# Shaping a minibinder against a bacterial NTF2 family protein

The target is a bacterial protein of the nuclear transport factor 2 (NTF2) family, or possibly one domain of it. The site is a mostly helical, largely nonpolar stretch of its surface, rich in methionine and alanine, with prolines in the adjoining loops.

Target sequence: MSDLRATQERHAQDVVTGNVAGLMGDFTPNAMAKVMALAANPIRATSFEIKDLGNNEVEISYIGDTTRVVWSKWVENGGKWQIDDVKEVTAS

The starting design is an 86-residue minibinder: SNHPPPEFVEMVKEFVELMAEAVEDGDEKASRDILKVAEMMIEETKERPAIRRLAKQIYRAFKRYVDGEIDGETVIREMREIVNAQ

Co-folded model of the target and the binder:
């Protein structure tokens, strides 16, 4: 069983570095359309912080000139953790 | 500009390669599931015209394949050409 937190950290690092090829395996089909819609406004960040919400959910704060927060729900498929739902958390 | 962001184009290129795999495997169920994802992508990007246009181009090509109007080799070539022209 892979480590969920380690997978989330590698995922967030790939977002920061712009490693799209490394990211594509991180999504179930259910999440794929939503993440591609988020890529329409790409995240520009130099660091990240992960806030564990329980229930295999996290908020990842991508910190750059601005901070953008992305919520994700993770599931395990075949020994691998993947995002099954995702959305940007908007400030009101 | 009337161009999608490079990161979106890179994700579409990877998505096209998943589509090509389903086509090469002759997996009809995977192809229909992938077509549904492509359709959802159009809806999720409806407020971003350049991005929606790319999503629509890919969807239309793959739908012609799923509907039996063009063969697998043709659809793979067309989808790759669409993304590489971005």
């Amino acid at each position: 069983m892979s480590d969920l937190r380690a997978t989330q950290e590698r995922h967030a690092q790939d977002v920061v570095t712009g490693n799209v090829a490394g990211l594509m395996g991180d999504f179930t089909p259910n999440a794929m359309a939503k993440v591609m819609a988020l890529a329409a406004n790409p995240i520009r960040a130099t660091s990240f912080e992960i806030k564990d919400l329980g229930n295999n959910e996290v908020e990842i704060s991508y910190i750059g000139d601005t901070t953008r927060v992305v919520w994700s729900k993770w599931v395990e498929n075949g020994g691998k953790w993947q995002i099954d739902d995702v959305k940007e958390v908007t400030a009101s | 500009s009337n161009h999608p962001p490079p990161e979106f184009v890179e994700m579409v290129k990877e998505f096209v390669e998943l589509m090509a795999e389903a086509v090469e495997d002759g997996d009809e169920k995977a192809s229909r599931d992938i077509l549904k994802v492509a359709e959802m992508m159009i809806e999720e990007t409806k407020e971003r015209p350049a991005i929606r246009r790319l999503a629509k181009q890919i969807y239309r090509a793959f739908k012609r394949y799923v509907d039996g109007e063009i063969d697998g080799e043709t659809v793979i070539r067309e989808m790759r050409e669409i993304v590489n022209a971005q």

The binder meets the site with its first two helices, part of a third and nearby loops. Every structure here is computed, and every effect comes from comparing predicted interfaces, with nothing measured in a lab. Each variant is built on the working design, meaning the best one so far, and judged against it.

## The rim around the target's Ala40

The first replacement is P5Y. The binder's Pro5 sits in the loop before helix 1, resting against the target's Ala40 and Pro42. Predicted affinity stays about level, so proline remains. Tyrosine keeps the Ala40 contact but loses Pro42, and its larger ring seems to find nothing extra to cover.

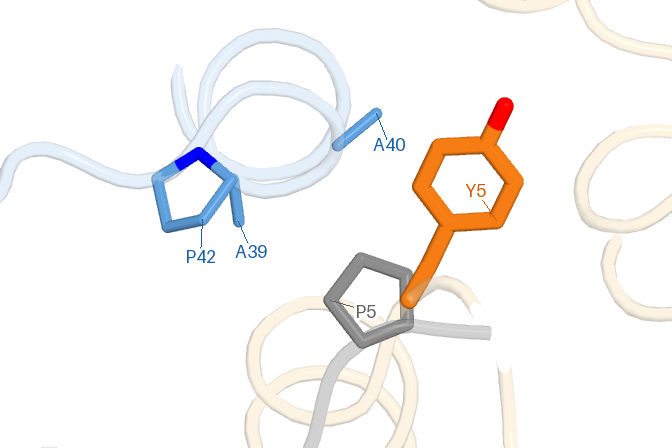
P5Y is shown with the old side chain in gray, the new one in orange and the target's Ala39, Ala40 and Pro42 in blue. The close-ups each come from a single predicted structure, whose polar contacts are dashed; some don't hold up in repeat predictions, and the text doesn't count them.

The next variant pairs P5L with F8L, changing the same proline along with Phe8, a helix 1 residue that lies on the target's Met36 and Ala39. The pair is predicted to weaken binding and is dropped. The binder can no longer be placed reliably on the target, so there are no new contacts to read, and neither replacement can be blamed individually.

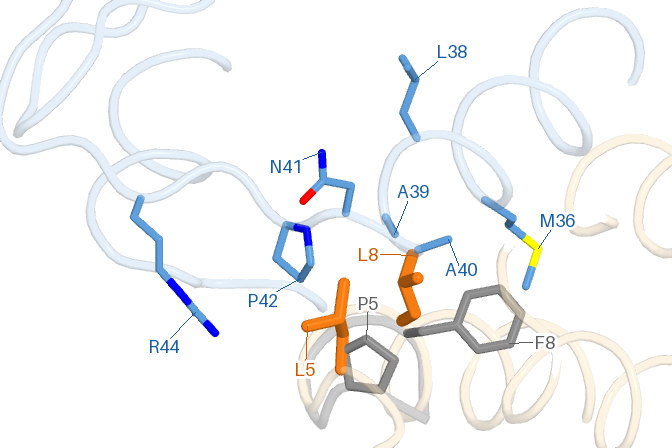
P5L and F8L are overlaid on the earlier design's pose, near the target's Met36, Ala39, Ala40 and Pro42.

I51F puts an aromatic ring in helix 3, where the binder's Ile51 touches the target's Ala40. This variant scores below the working design, and isoleucine stays. Its position on the target is uncertain, so any explanation is tentative, but a broad, rigid ring may fit this spot poorly.

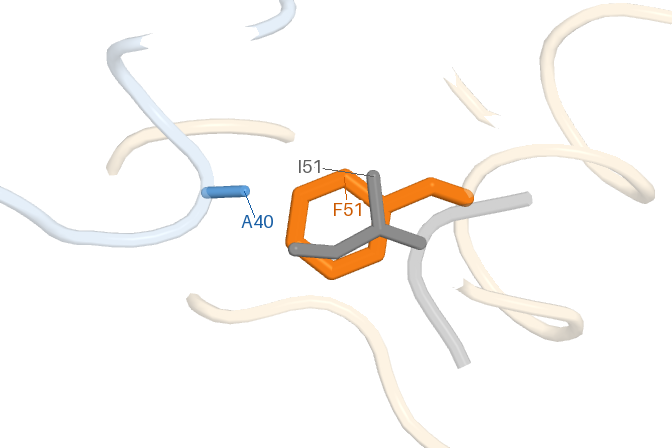
I51F appears beside the target's Ala40.

## Along the target's Met24 and Met32

In helix 1, the binder's Glu14 lies against the target's Met24. E14K reverses its charge while keeping a long side chain. Predicted affinity falls, and the replacement is set aside. No dependable binding arrangement emerges, and the original contact with an uncharged methionine does not explain the preference for glutamate.

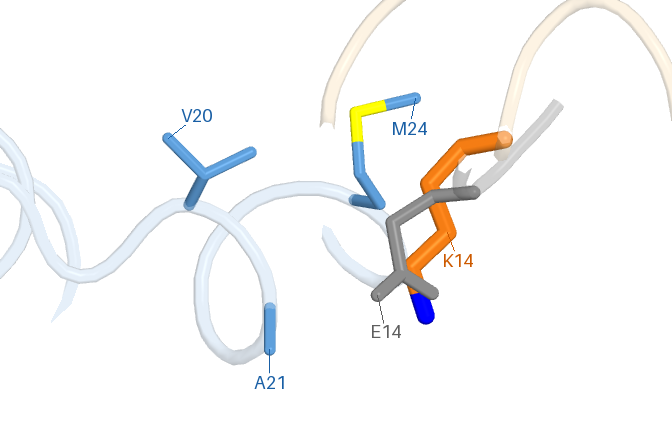
E14K is drawn with the target's Val20, Ala21 and Met24.

V37F enlarges the binder's Val37, a helix 2 residue in contact with the target's Met32. The result is expected to be a weaker binder and is not kept. The prediction gives no trustworthy placement for it. One plausible reading is that helix 2 passes too close to the target here to leave room for a phenyl ring.

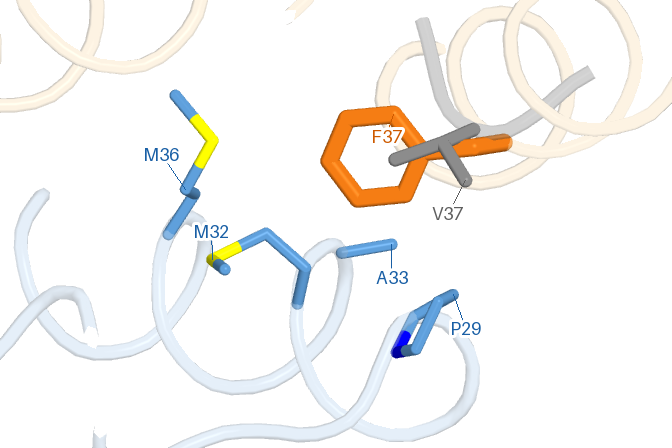
V37F is shown among the target's Pro29, Met32, Ala33 and Met36.

## The flanks at the target's Pro42 and Pro29

E7L and I34W come together. The binder's Glu7, in helix 1, touches the target's Pro42 and forms a salt bridge with its Arg44, while Ile34, in binder helix 2, has no consistent contact with the target. Predicted affinity rises sharply, and this variant becomes the working design.

Leu7 gives up the salt bridge and meets the target's Val20 and Pro42, and Trp34 reaches its Pro29 and Met32. The binder's Pro5 loses touch with Ala40. Covering more nonpolar surface on both flanks probably outweighs the lost charge pair, since exposed salt bridges compete with water and often contribute little. How the gain divides between the replacements is unknown.

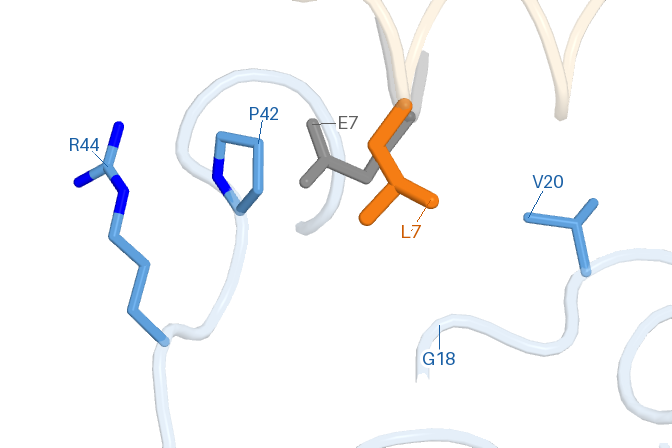
E7L is shown with the target's Gly18, Val20, Pro42 and Arg44.

## The phenylalanines of helix 1

F8L now appears alone, at a binder position whose ring touches the target's Met36 and Ala39. It scores about the same as the working design, which keeps Phe8. Leucine reaches the same partners, while Met36 gains a contact with the binder's Phe15 and loses one with its Val12. In this background, a medium-sized nonpolar side chain seems to serve as well as the ring.

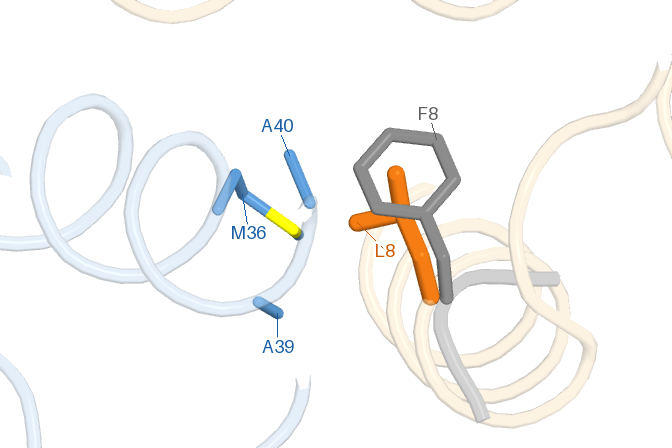
F8L sits beside the target's Met36, Ala39 and Ala40.

Two turns along the helix, F15M exchanges the binder's Phe15, which leans on the target's Met32, for a flexible methionine. The replacement is predicted to impair binding and is discarded. Met15 only grazes the target's Met24 and leaves Met32, and the binder's Trp34 loses the target's Pro29. The ring may fill this space in a way that also steadies neighboring contacts.

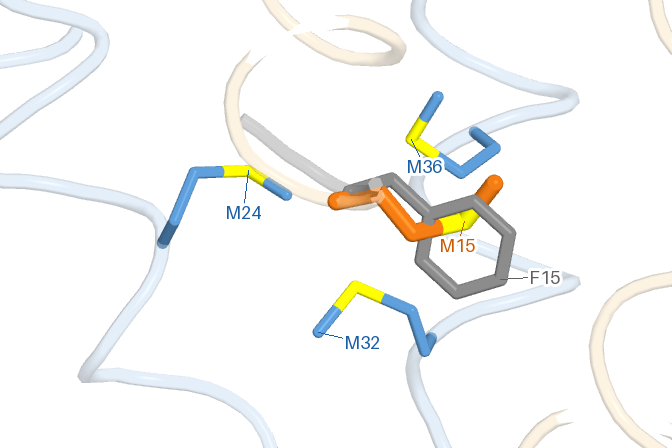
F15M is drawn with the target's Met24, Met32 and Met36.

## Where helix 2 meets the target

The binder's Met41 rests against the target's Met36, near the middle of the site. With M41Y, predicted affinity falls steeply, so the working design is unchanged. Tyrosine still touches Met36 and adds the target's Ala33, so the contacts alone do not explain the drop. Its long, rigid ring may crowd the helices, or its hydroxyl may be buried without a partner.

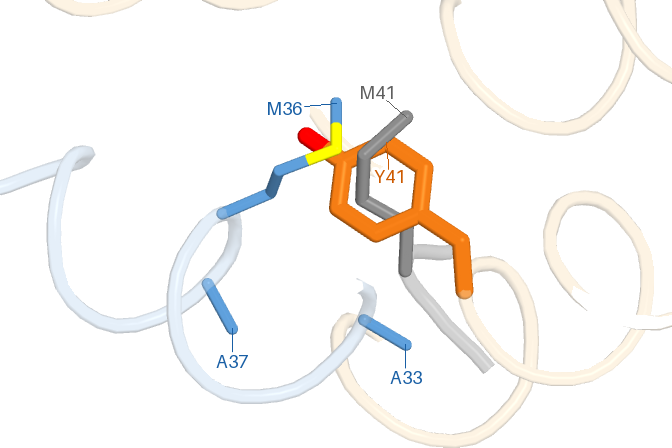
M41Y faces the target's Ala33, Met36 and Ala37.

M41L gives the same position, again starting from the methionine against the target's Met36, a branched aliphatic side chain. It is predicted to strengthen binding and is carried forward.

Leu41 contacts the target's Ala33, Met36 and Ala37. Elsewhere, the binder's Pro5 regains Ala40, its Phe15 picks up Met36, and its Leu7 shifts from Val20 to Ala39. Alanines make a low, nonpolar surface, and compact leucine probably nestles against it while giving up less freedom of movement than methionine.

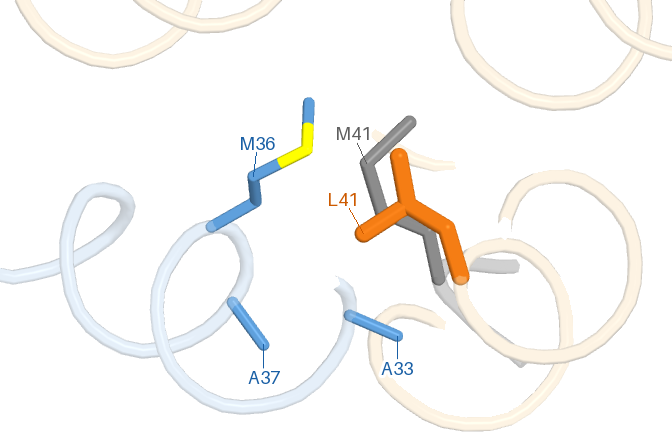
M41L faces the target's Ala33, Met36 and Ala37.

One turn away, the binder's Val37 now touches the target's Pro29, Met32 and Ala33. V37A trims it to a methyl group. The variant scores above the working design and takes its place.

Alanine only brushes those same residues, and the binder's Met40 loses its contact with Ala33, so the gain comes despite lighter contact. A small side chain may let the helices settle together, and alanine also favors helix formation more than valine does. Tight space would fit the earlier result for phenylalanine as well.

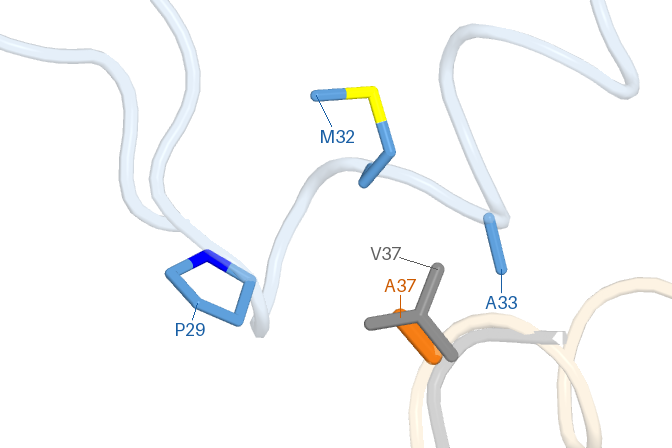
V37A is shown next to the target's Pro29, Met32 and Ala33.

## Around the target's Met36

M11A makes a similar trim in helix 1, where the binder's Met11 reaches the target's Val20, Met24, Val35, Met36 and Ala39. This variant is expected to bind more weakly, and methionine is retained. Of those partners, alanine keeps only Met24, while the binder's Leu7 moves from Ala39 back to Val20. The long side chain apparently fills a hollow between target helices that a methyl group leaves empty.

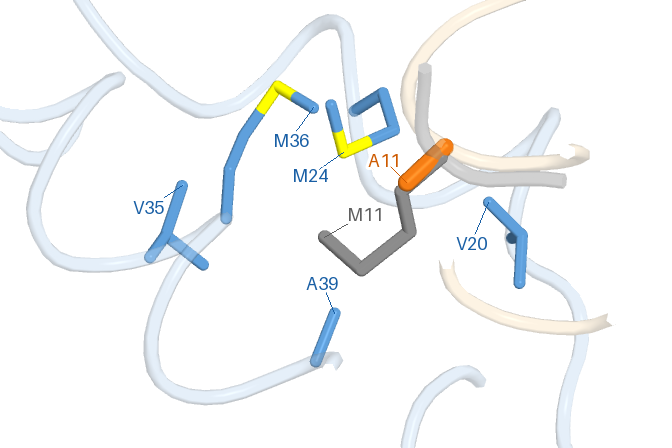
M11A is drawn amid the target's Val20, Met24, Val35, Met36 and Ala39.

I51M returns to helix 3 and the binder's Ile51, whose partner is still the target's Ala40. The replacement is predicted to improve binding and joins the working design.

Met51 touches the target's Ala37 as well as Ala40. Nearby, the target's Ala39 trades the binder's Met11 for its Phe8, and the binder's Thr45 loses the target's Ala37. A slender, flexible chain can probably follow this surface in a way that neither branched isoleucine nor rigid phenylalanine can.

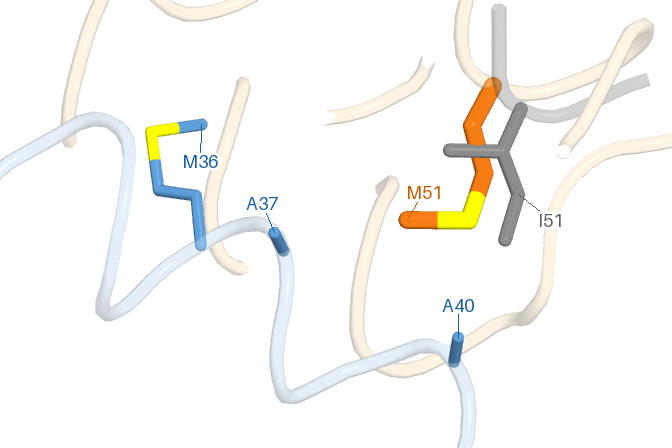
I51M appears with the target's Met36, Ala37 and Ala40.

F15I places a branched side chain where the binder's Phe15 now spans the target's Met32 and Met36. It scores far below the working design and is not adopted. Isoleucine keeps both partners and adds Met24, while the binder's Glu14 loses the target's Val20, changes that hardly account for so large a fall. Taken with F15M, the result suggests that the flat ring's shape matters beyond its nonpolar character.

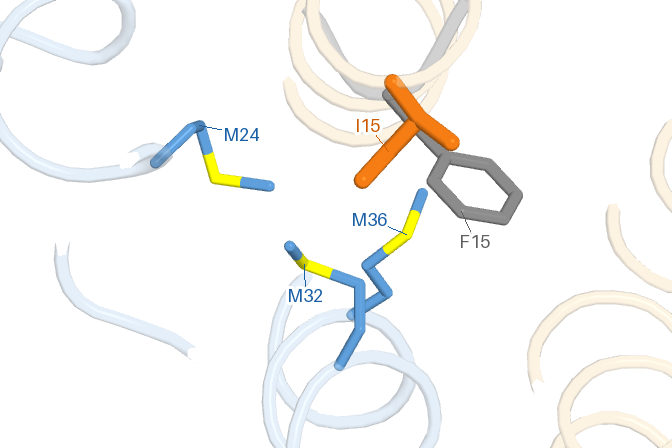
F15I is shown against the target's Met24, Met32 and Met36.

F8W widens the ring of the binder's Phe8, which lies on the target's Met36 and Ala39. Binding is predicted to weaken greatly, so phenylalanine stays. Tryptophan holds Ala39 but loses Met36, and Ala39 now meets the binder's Met11 instead of its Leu7. Since leucine alone is tolerated here in an earlier background, the likely problem is excess bulk that keeps the side chain from seating against Met36.

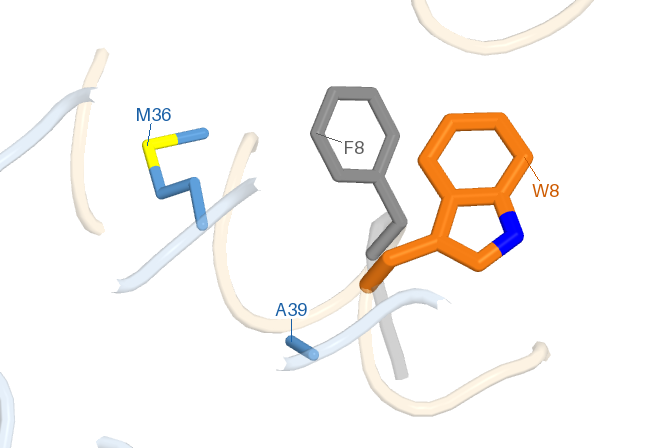
F8W is drawn beside the target's Met36 and Ala39.

## The edges of the interface

The binder's Arg48, in the loop between helices 2 and 3, touches the target's Ala40. R48Y swaps its charged side chain for an aromatic one. Predicted affinity is essentially unchanged, and arginine remains. Tyrosine makes the same contact, which suggests that either side chain can cover this edge and that the charge is not essential.

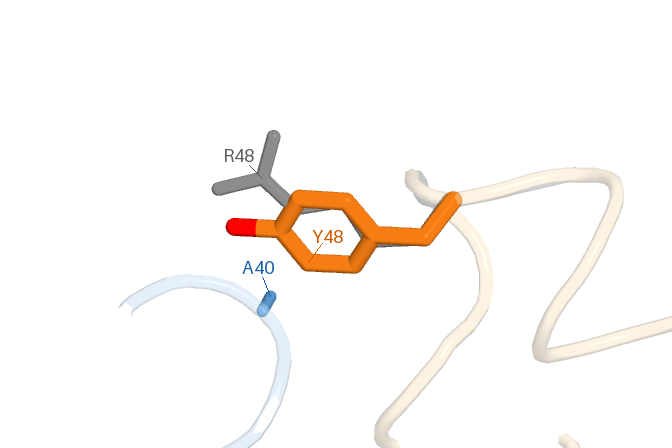
R48Y appears next to the target's Ala40.

On the opposite flank, W34Y puts a smaller aromatic in place of the binder's Trp34, which covers the target's Pro29 and Met32. The variant scores on a par with the working design, so tryptophan is kept. Tyrosine retains Pro29 and lets go of Met32. Aromatic rings often stack well on proline, and that may be the useful contact here.

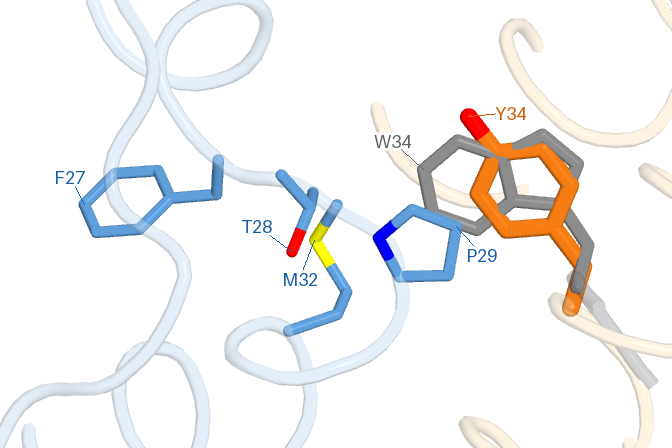
W34Y is shown with the target's Phe27, Thr28, Pro29 and Met32.

## The whole interface

The best design overall carries E7L, I34W, V37A, M41L and I51M. It is expected to be a far stronger binder than the starting design, and its interface is predicted with confidence.

Final sequence: SNHPPPLFVEMVKEFVELMAEAVEDGDEKASRDWLKAAEMLIEETKERPAMRRLAKQIYRAFKRYVDGEIDGETVIREMREIVNAQ

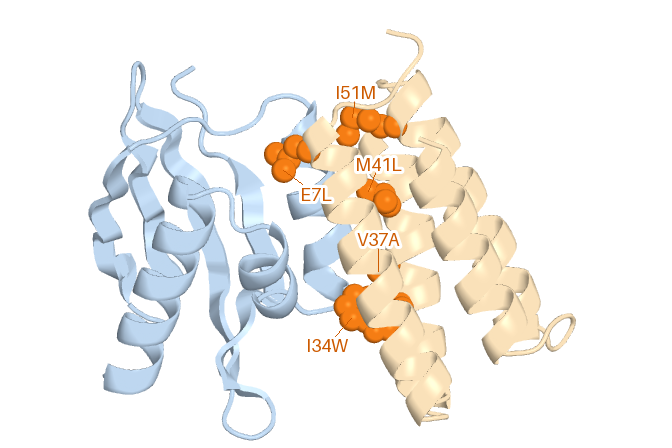
The final complex has the target in pale blue and the binder in pale orange, with side chains that differ from the start as orange spheres.

The predictions favor a closely fitted nonpolar face over the target's Met24, Met32 and Met36 and the neighboring alanines. On binder helix 1, that means a long methionine at position 11, a phenylalanine ring at 15, and phenylalanine or leucine at 8. On helix 2, they favor a small alanine at 37 and a compact leucine at 41, and on helix 3 a flexible methionine at 51. At the flanks, leucine at 7 and tryptophan at 34 are favored as a pair, with tyrosine doing about as well at 34. Binder loop positions 5 and 48 accept tyrosine without benefit.

The predictions argue against the aromatic rings tried at binder positions 37, 41 and 51, tryptophan at 8, and lysine in place of Glu14. They also disfavor cutting Met11 back to alanine or exchanging Phe15 for methionine or isoleucine. Nonpolar character suits this target in the models only when each side chain's size and shape match the space it faces.